Target, a bacterial hemin receptor: MTLSTHQIDLIQSSFTSAIVASDEVAATFYARLFELDPSLRHLFKGDMYAQGIKLMQLLGVLVAGLYELESHLVPAIEGLGQRHVHYGVKPEDYGTVGQALLWALDETLGSEFTPEVRDAWTEVYGIVVQVITERVYGAQKPI

Starting design, a 79-residue minibinder: MTEESKKRLKRAKDAFFQDFAEDMRKFEEKYGDFEALFDADDEDEEEAEEFDRDLEELFKKYKEAGRAYVKLKKELEDQ

In silico complex, binder last:
């Protein structure tokens, strides 16, 4: 699973637009996430405004590192996934998270969220899930 | 949109992410890797406050940069 230079440019351009409305993206994401699966609420502690800042910064790190995916992003994604296993996040929860993320970007970006932009974001999120699934969950429980 | 305008937008986008990547590298040097963004159970309140302040300052910087990008894009689309 790989990203073209064009897809990386689409993701980066749309993210630059999305950060302007970052409060709306974060709020829309969490509202959709908890609508899809209310049981996920327990994974989020503290002020939801602060959680929104952290979400948007995480996305920024991922998007900024897309040209250096294997050297920087994959190890960081593995660490993130290991912490999520510790908090009780299950592999199927990432599917729900992805649906909520794409929904929030669609709602916030509007006409800028073209089929090409959606496909690019879907591909990036798929890479994240693949790394976590294969390297973190696939490695668990040798017994 | 003209080819010149497309190149200006791409340069602005590239500069945005180049600056972001550099600032995140500095952030990681200070606090460890970026997964520290999810350390909700930090027992050191003084370090947690400094972390939150640094993160909010970084976020404010890039929110303002995003506004500049959107403004430039609108101006170039009106030509």
């Amino acid at each position: 699973m790989t990203l073209s230079t064009h897809q990386i440019d689409l993701i980066q351009s749309s993210f630059t637009s999305a950060i302007v409305a970052s409060d709306e993206v974060a709020a829309t994401f969490y509202a959709r996430l908890f609508e899809l699966d209310p049981s996920l609420r327990h994974l989020f502690k503290g002020d939801m405004y602060a959680q929104g800042i952290k979400l948007m910064q995480l996305l920024g790190v991922l998007v900024a590192g897309l040209y250096e995916l294997e050297s920087h992003l994959v190890p960081a994604i593995e660490g993130l996934g290991q912490r999520h296993v510790h908090y009780g996040v299950k592999p199927e929860d990432y599917g729900t998270v992805g649906q909520a993320l794409l929904w929030a970007l669609d709602e916030t970006l509007g006409s800028e969220f073209t089929p090409e932009v959606r496909d690019a974001w879907t591909e990036v999120y798929g890479i994240v899930v693949q790394v976590i699934t294969e390297r973190v969950y696939g490695a668990q429980k040798p017994i | 949109m003209t080819e010149e305008s497309k190149k200006r937008l791409k340069r602005a986008k590239d500069a945005f992410f180049q600056d972001f990547a550099e600032d995140m590298r500095k952030f990681e040097e200070k606090y460890g890797d970026f997964e520290a963004l999810f350390d909700a159970d930090d027992e050191d309140e003084e370090e947690a406050e400094e972390f939150d302040r640094d993160l909010e300052e970084l976020f404010k910087k890039y929110k303002e940069a995003g506004r500049a990008y959107v403004k430039l894009k609108k101006e170039l689309e009106d030509q």

The site is mostly helical. It includes a stretch of the target from Asp9 to Asp23, another from Tyr49 to Ala64, and a patch around Leu80, Arg83 and Tyr87. The binder faces it with three helices. Every structure and outcome here is a computed prediction, not a measurement. Each step swaps binder residues in the parent sequence, meaning the best design so far.

Problem: Is this binder improved by Phe17 to Thr with Lys73 to Phe?

Solution: It appears not; predicted binding worsens sharply. In the parent, Phe17 rests against the target's Gln12, Phe15, Val63 and Ala64, and Lys73 pairs with the target's Glu112. The variant cannot be placed reliably, so its contacts are unknown. Losing the ring, the charge pair or both could be responsible.

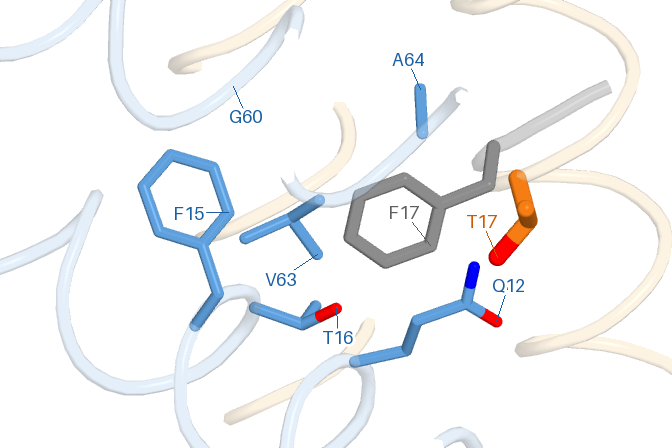
Phe17 to Thr, overlaid on the parent's pose near the target's Gln12, Phe15, Val63 and Ala64, with the old side chain gray, the new one orange and target residues blue. These views use one predicted model apiece and draw its polar contacts as dashes; the description keeps to bonds found in a majority of the models.

Problem: Would Phe34 to Ser with Leu58 to Pro hurt how this binder sticks?

Solution: Yes, it is predicted to hurt. Phe34 covers the target's Leu58, Val61 and Ala76, whereas small, polar serine only grazes Ala76. The binder's own Leu58 makes little contact, but proline there may distort helix 3.

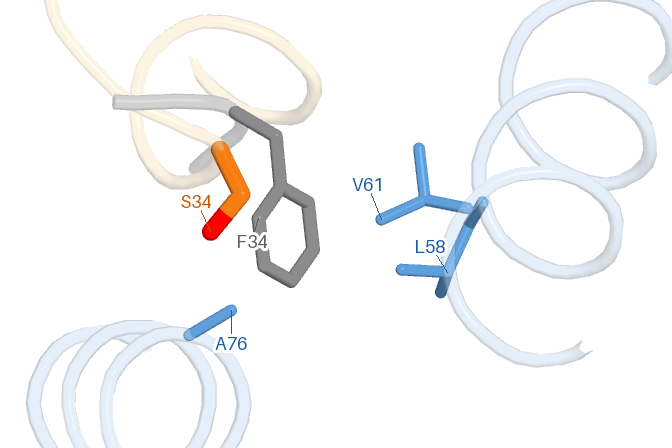
Phe34 to Ser beside the target's Leu58, Val61 and Ala76.

Problem: Would Leu37 to Ala with Asp39 to Leu make binding differ from the parent's?

Solution: No, predicted binding is essentially the same. Alanine gives up only faint contact with the target's Lys54 and Leu58. Leu39 still lies against the target's Arg83 and adds Tyr87, without evident benefit.

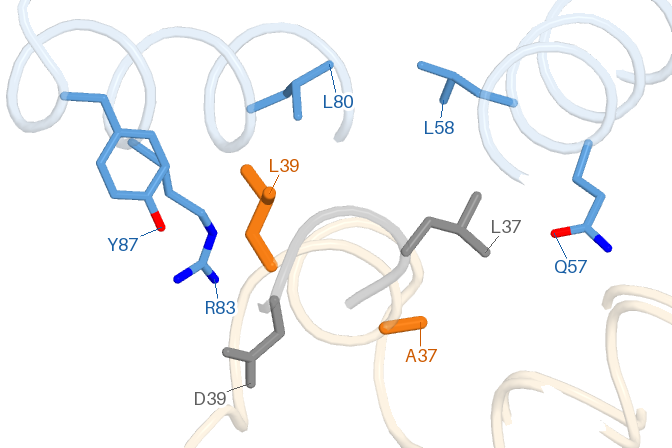
Asp39 to Leu and Leu37 to Ala near the target's Leu58, Arg83 and Tyr87.

Problem: Is Glu35 to Leu with Leu58 to Phe bad news for binding?

Solution: No, the prediction is neutral. Leu35 keeps the backbone hydrogen bond to the target's Arg83, while its packing shifts from that arginine to the target's Leu58 and Ala76. The binder's Phe58 finds no lasting partner.

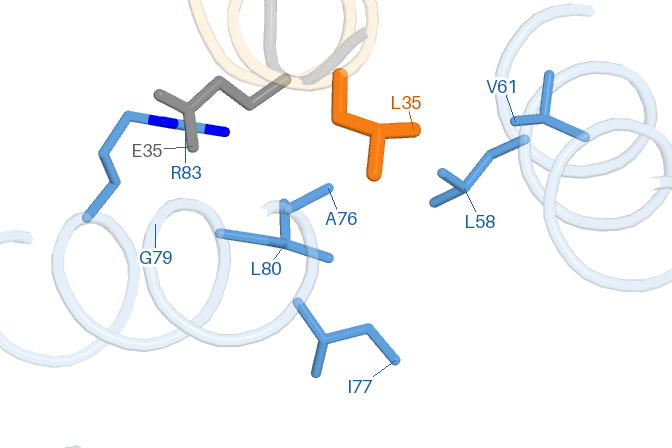
Glu35 to Leu near the target's Leu58, Ala76 and Arg83.

Problem: Is Phe59 to Ala a gain-of-affinity swap?

Solution: Yes, predicted affinity improves. Phe59 presses on the target's Ser22, Ile53, Met56 and Gln57, while alanine merely brushes Ile53 and Gln57. Contacts alone do not explain the gain, though the ring may crowd this largely polar spot. The variant becomes the parent sequence.

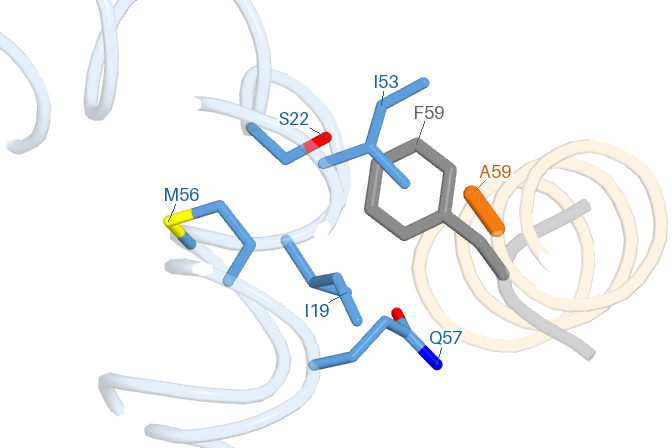
Phe59 to Ala beside the target's Ser22, Ile53, Met56 and Gln57.

Problem: Is this binder improved by Phe20 to Met, Lys63 to Asp and Arg67 to Gln?

Solution: It appears not; modelled binding is far worse. Phe20 spans the target's Gln57, Gly60 and Val61, but methionine keeps only Gly60. Asp63 loses the salt bridge to the target's Asp23 and brings a like charge to that region. Gln67 still meets the target's Val20, so the first two swaps are the likelier causes.

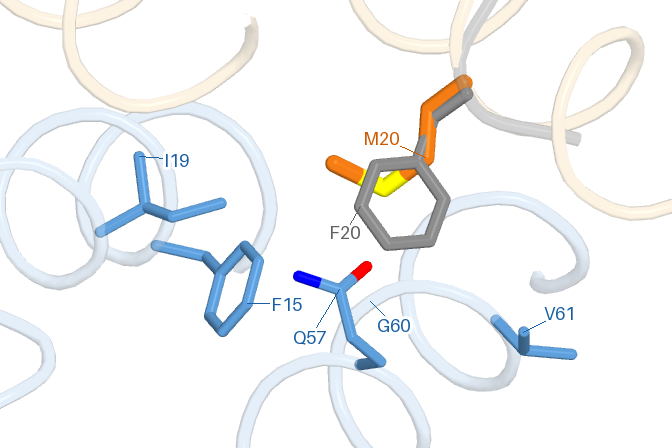
Phe20 to Met near the target's Gln57, Gly60 and Val61.

Problem: Would Met24 to Phe with Tyr62 to Trp hurt binding?

Solution: Yes, binding is expected to weaken. Phe24 meets the target's Val61 as methionine does, and Trp62, like tyrosine, stays at the fringe. Elsewhere, the binder's Phe16 loses the target's Ile19, and Glu35 loses its backbone bond to the target's Arg83. The added bulk may disturb the fit.

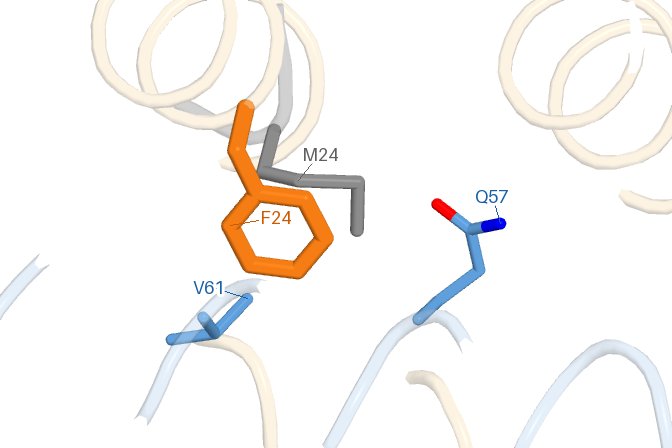
Met24 to Phe beside the target's Gln57 and Val61.

Problem: Would Glu35 to Ser make the binder hold on any differently?

Solution: No, not noticeably in the prediction. Serine still hydrogen bonds to the target's Arg83 and now lies against its Leu80, so glutamate's charge seems dispensable here.

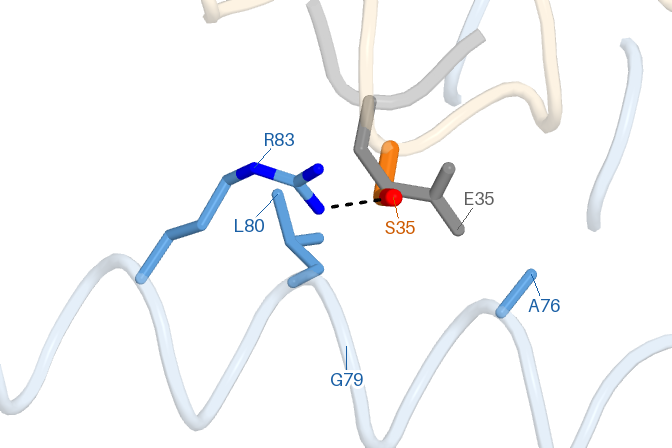
Glu35 to Ser near the target's Leu80 and Arg83.

Problem: Are Met24 to Ala, Lys63 to Ser and Tyr69 to Leu together bad news?

Solution: Yes, predicted binding suffers greatly. Ala24 hardly reaches the target's Val61, Ser63 forfeits the salt bridge to its Asp23, and Leu69 keeps its Thr16 but drops the hydrogen bond to its Ser13. Both large losses involving Lys63 suggest that its charge matters, though neither isolates it.

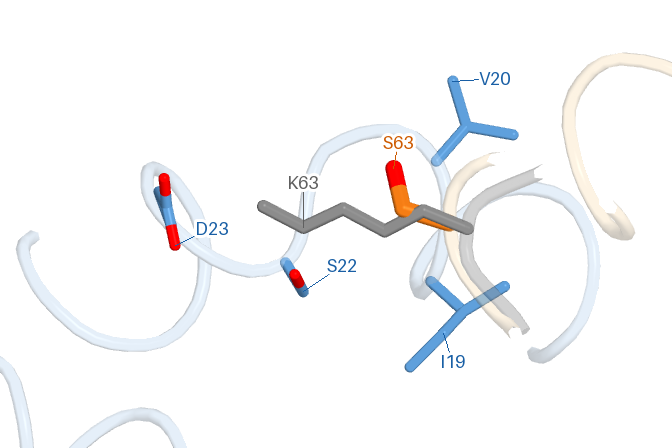
Lys63 to Ser near the target's Ile19, Val20 and Asp23.

Problem: Does Asp39 to Ile with Tyr62 to Ala bring a gain of affinity?

Solution: Yes, computed affinity rises. Position 39 trades a salt bridge to the target's Arg83 and a hydrogen bond to its Tyr87 for packing against its His84 and Tyr87. Ala62 remains marginal, while the binder's Phe51 and Asp52 now engage the target's Lys54. Leucine at 39 brings no gain alongside Leu37 to Ala, so hydrophobicity alone is a doubtful explanation, and trimming Tyr62 may help the binder settle. Both swaps carry forward.

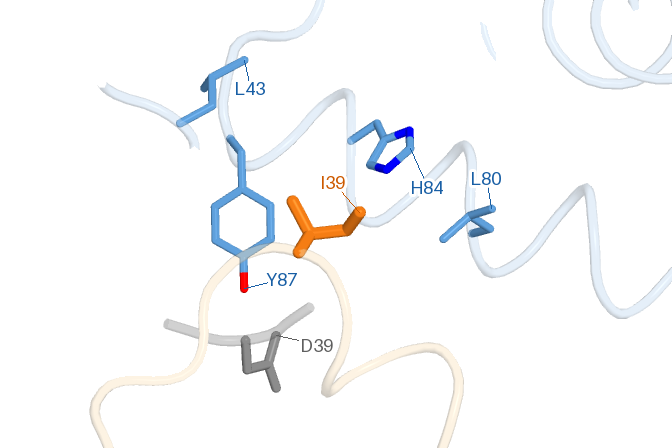
Asp39 to Ile near the target's Leu80, His84 and Tyr87, with the parent overlaid on the variant's pose.

Problem: Is this binder improved by Asp42 to Arg?

Solution: It appears not; the prediction hardly moves. This loop residue loses its salt bridge to the target's Lys45, and arginine finds no replacement. Charge pairs at an exposed edge often contribute little.

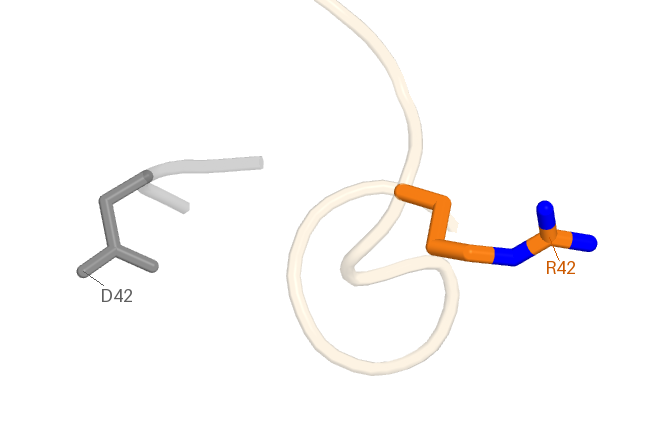
Asp42 to Arg, with the parent overlaid on the variant's pose and no target residue near enough to draw.

Problem: Would Tyr69 to Leu alone hurt binding?

Solution: No, it is predicted to have no real effect. Leucine keeps the target's Thr16, and the hydrogen bond to its Ser13 seems expendable. This points to Met24 or Lys63 in the earlier triple swap, although the parent has since changed.

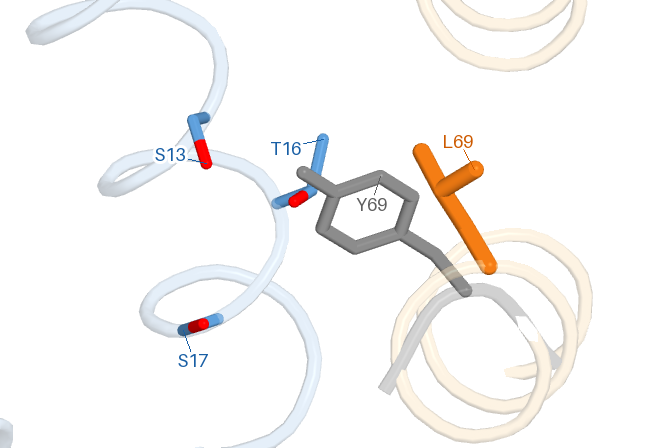
Tyr69 to Leu beside the target's Ser13, Thr16 and Ser17.

Problem: Would Phe16 to His with Ala21 to Glu leave binding any different?

Solution: Yes, it is modelled as weaker. Phe16 covers the target's Thr16 and Ile19, while the more polar histidine only skims Thr16. Glu21 gains fuller contact with the target's Ala64 but sits near its Glu68. Lost packing and repulsion are both plausible costs.

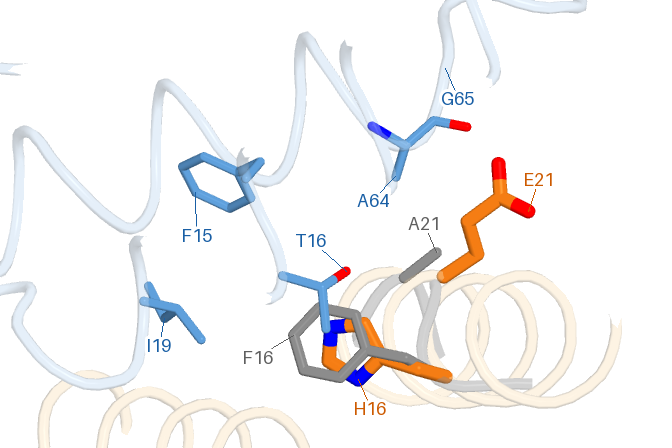
Phe16 to His and Ala21 to Glu near the target's Thr16, Ile19 and Ala64.

Problem: Is Leu37 to Met with Asp52 to Thr bad news?

Solution: No, the computed result is neutral. Methionine lies more fully against the target's Lys54 and Leu58, while Thr52 gives up the salt bridge to that lysine. The effects may cancel, or both may be small.

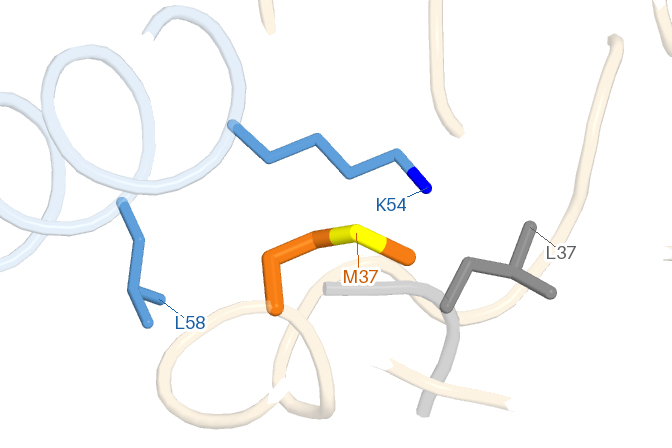
Leu37 to Met beside the target's Lys54 and Leu58, with the parent overlaid on the variant's pose.

Problem: Is Lys10 to Tyr a gain-of-affinity swap?

Solution: No, predicted affinity is about the same. A salt bridge to the target's Asp9 gives way to glancing contact with its Asp9 and Tyr67, suggesting another dispensable charge pair.

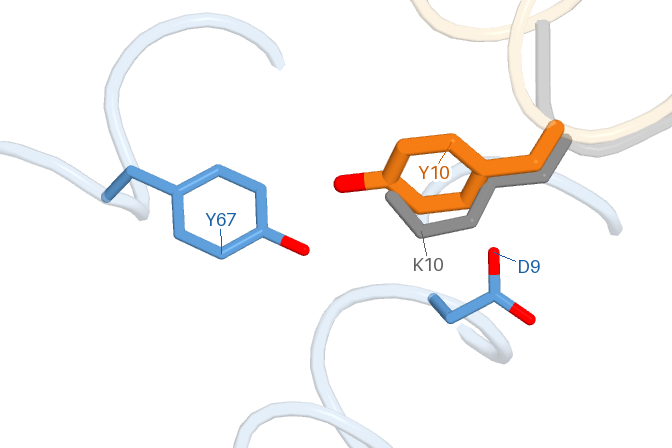
Lys10 to Tyr near the target's Asp9 and Tyr67.

Problem: Is this binder improved by Lys13 to Leu, Phe17 to Trp and Glu56 to Lys?

Solution: It appears so; predicted binding strengthens. Trp17 keeps phenylalanine's partners, reaches the target's Ile19 and Gly60, and hydrogen bonds to its Thr16 and the backbone of its Gln12. Leu13 exchanges polar bonds with the target's Asp9 and Gln12 for packing on its Gln12 and Ser13. Lys56 keeps the target's Ile53 but loses Tyr49. Tryptophan's larger ring and hydrogen-bonding nitrogen offer a plausible explanation, but no swap is tested alone. All three carry forward.

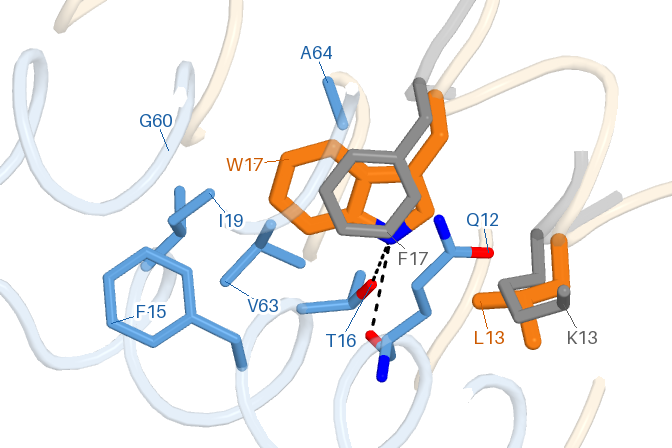
Phe17 to Trp and Lys13 to Leu near the target's Gln12, Phe15, Thr16, Ile19 and Val63.

Problem: Would Glu35 to Leu hurt binding in this parent?

Solution: Yes, it is predicted to hurt. Contact moves from the target's Leu80 to its Ala76. Farther away, the binder's Lys10 loses the target's Tyr67, and Phe16 loses the target's Ile19. The same swap is tolerated alongside Leu58 to Phe in the starting design, so its cost seems to depend on context.

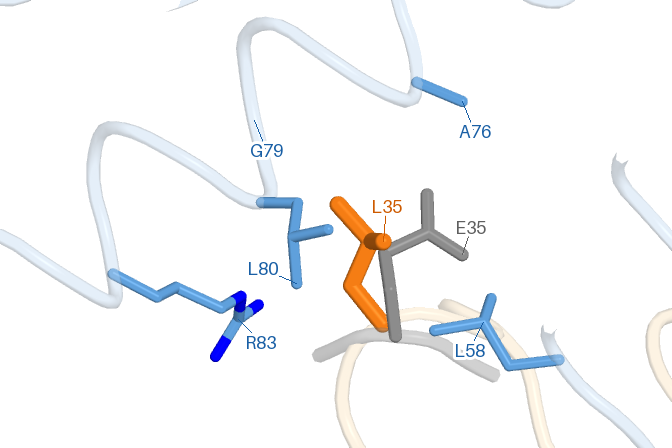
Glu35 to Leu near the target's Ala76, Leu80 and Arg83.

Problem: Would Asp19 to Asn, Tyr31 to His and Lys73 to Arg change how well it binds?

Solution: No, essentially no change is predicted. Binder positions 19 and 31 make no lasting contact before or after. Arg73 preserves the salt bridge to the target's Glu112 and adds hydrogen bonds to its Ser13 and Ser17, with no evident gain.

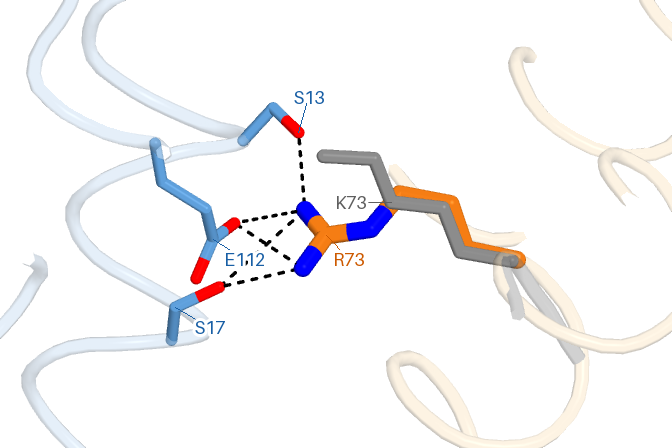
Lys73 to Arg near the target's Ser13, Ser17 and Glu112.

The best design combines Lys13 to Leu, Phe17 to Trp, Asp39 to Ile, Glu56 to Lys, Phe59 to Ala and Tyr62 to Ala. It is predicted to bind far better than the start, and its interface is modelled with confidence.

Final sequence: MTEESKKRLKRALDAFWQDFAEDMRKFEEKYGDFEALFIADDEDEEEAEEFDRDLKELAKKAKEAGRAYVKLKKELEDQ

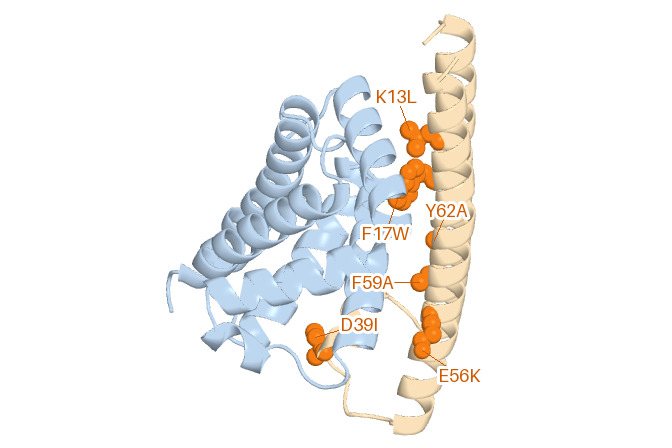
The whole final complex, with the target pale blue, the binder pale orange and side chains that differ from the start as orange spheres.

Although most of the evidence comes from combined swaps, the predictions favor an aromatic core on helix 1: Trp17 against the target's Phe15, Val63 and Ala64, flanked by Phe16 and Phe20, with Met24 on the target's Val61. Helix 2 keeps Phe34 and the untested Phe38 against the target's Leu58, and accommodates Ile39 by its Tyr87. Helix 3 does best with alanine at 59, the only gain isolated by a single swap, and possibly at 62. It also keeps positive charges at 63 and 73, facing the target's Asp23 and Glu112.

Binder positions 10, 37, 42, 52 and 69 look tolerant. The predictions argue against shrinking the core rings or making them polar, adding bulk at 59 or 62, and putting proline in helix 3. They also disfavor acids at 21 or 63, near the target's own, and leucine at 35 in the final design.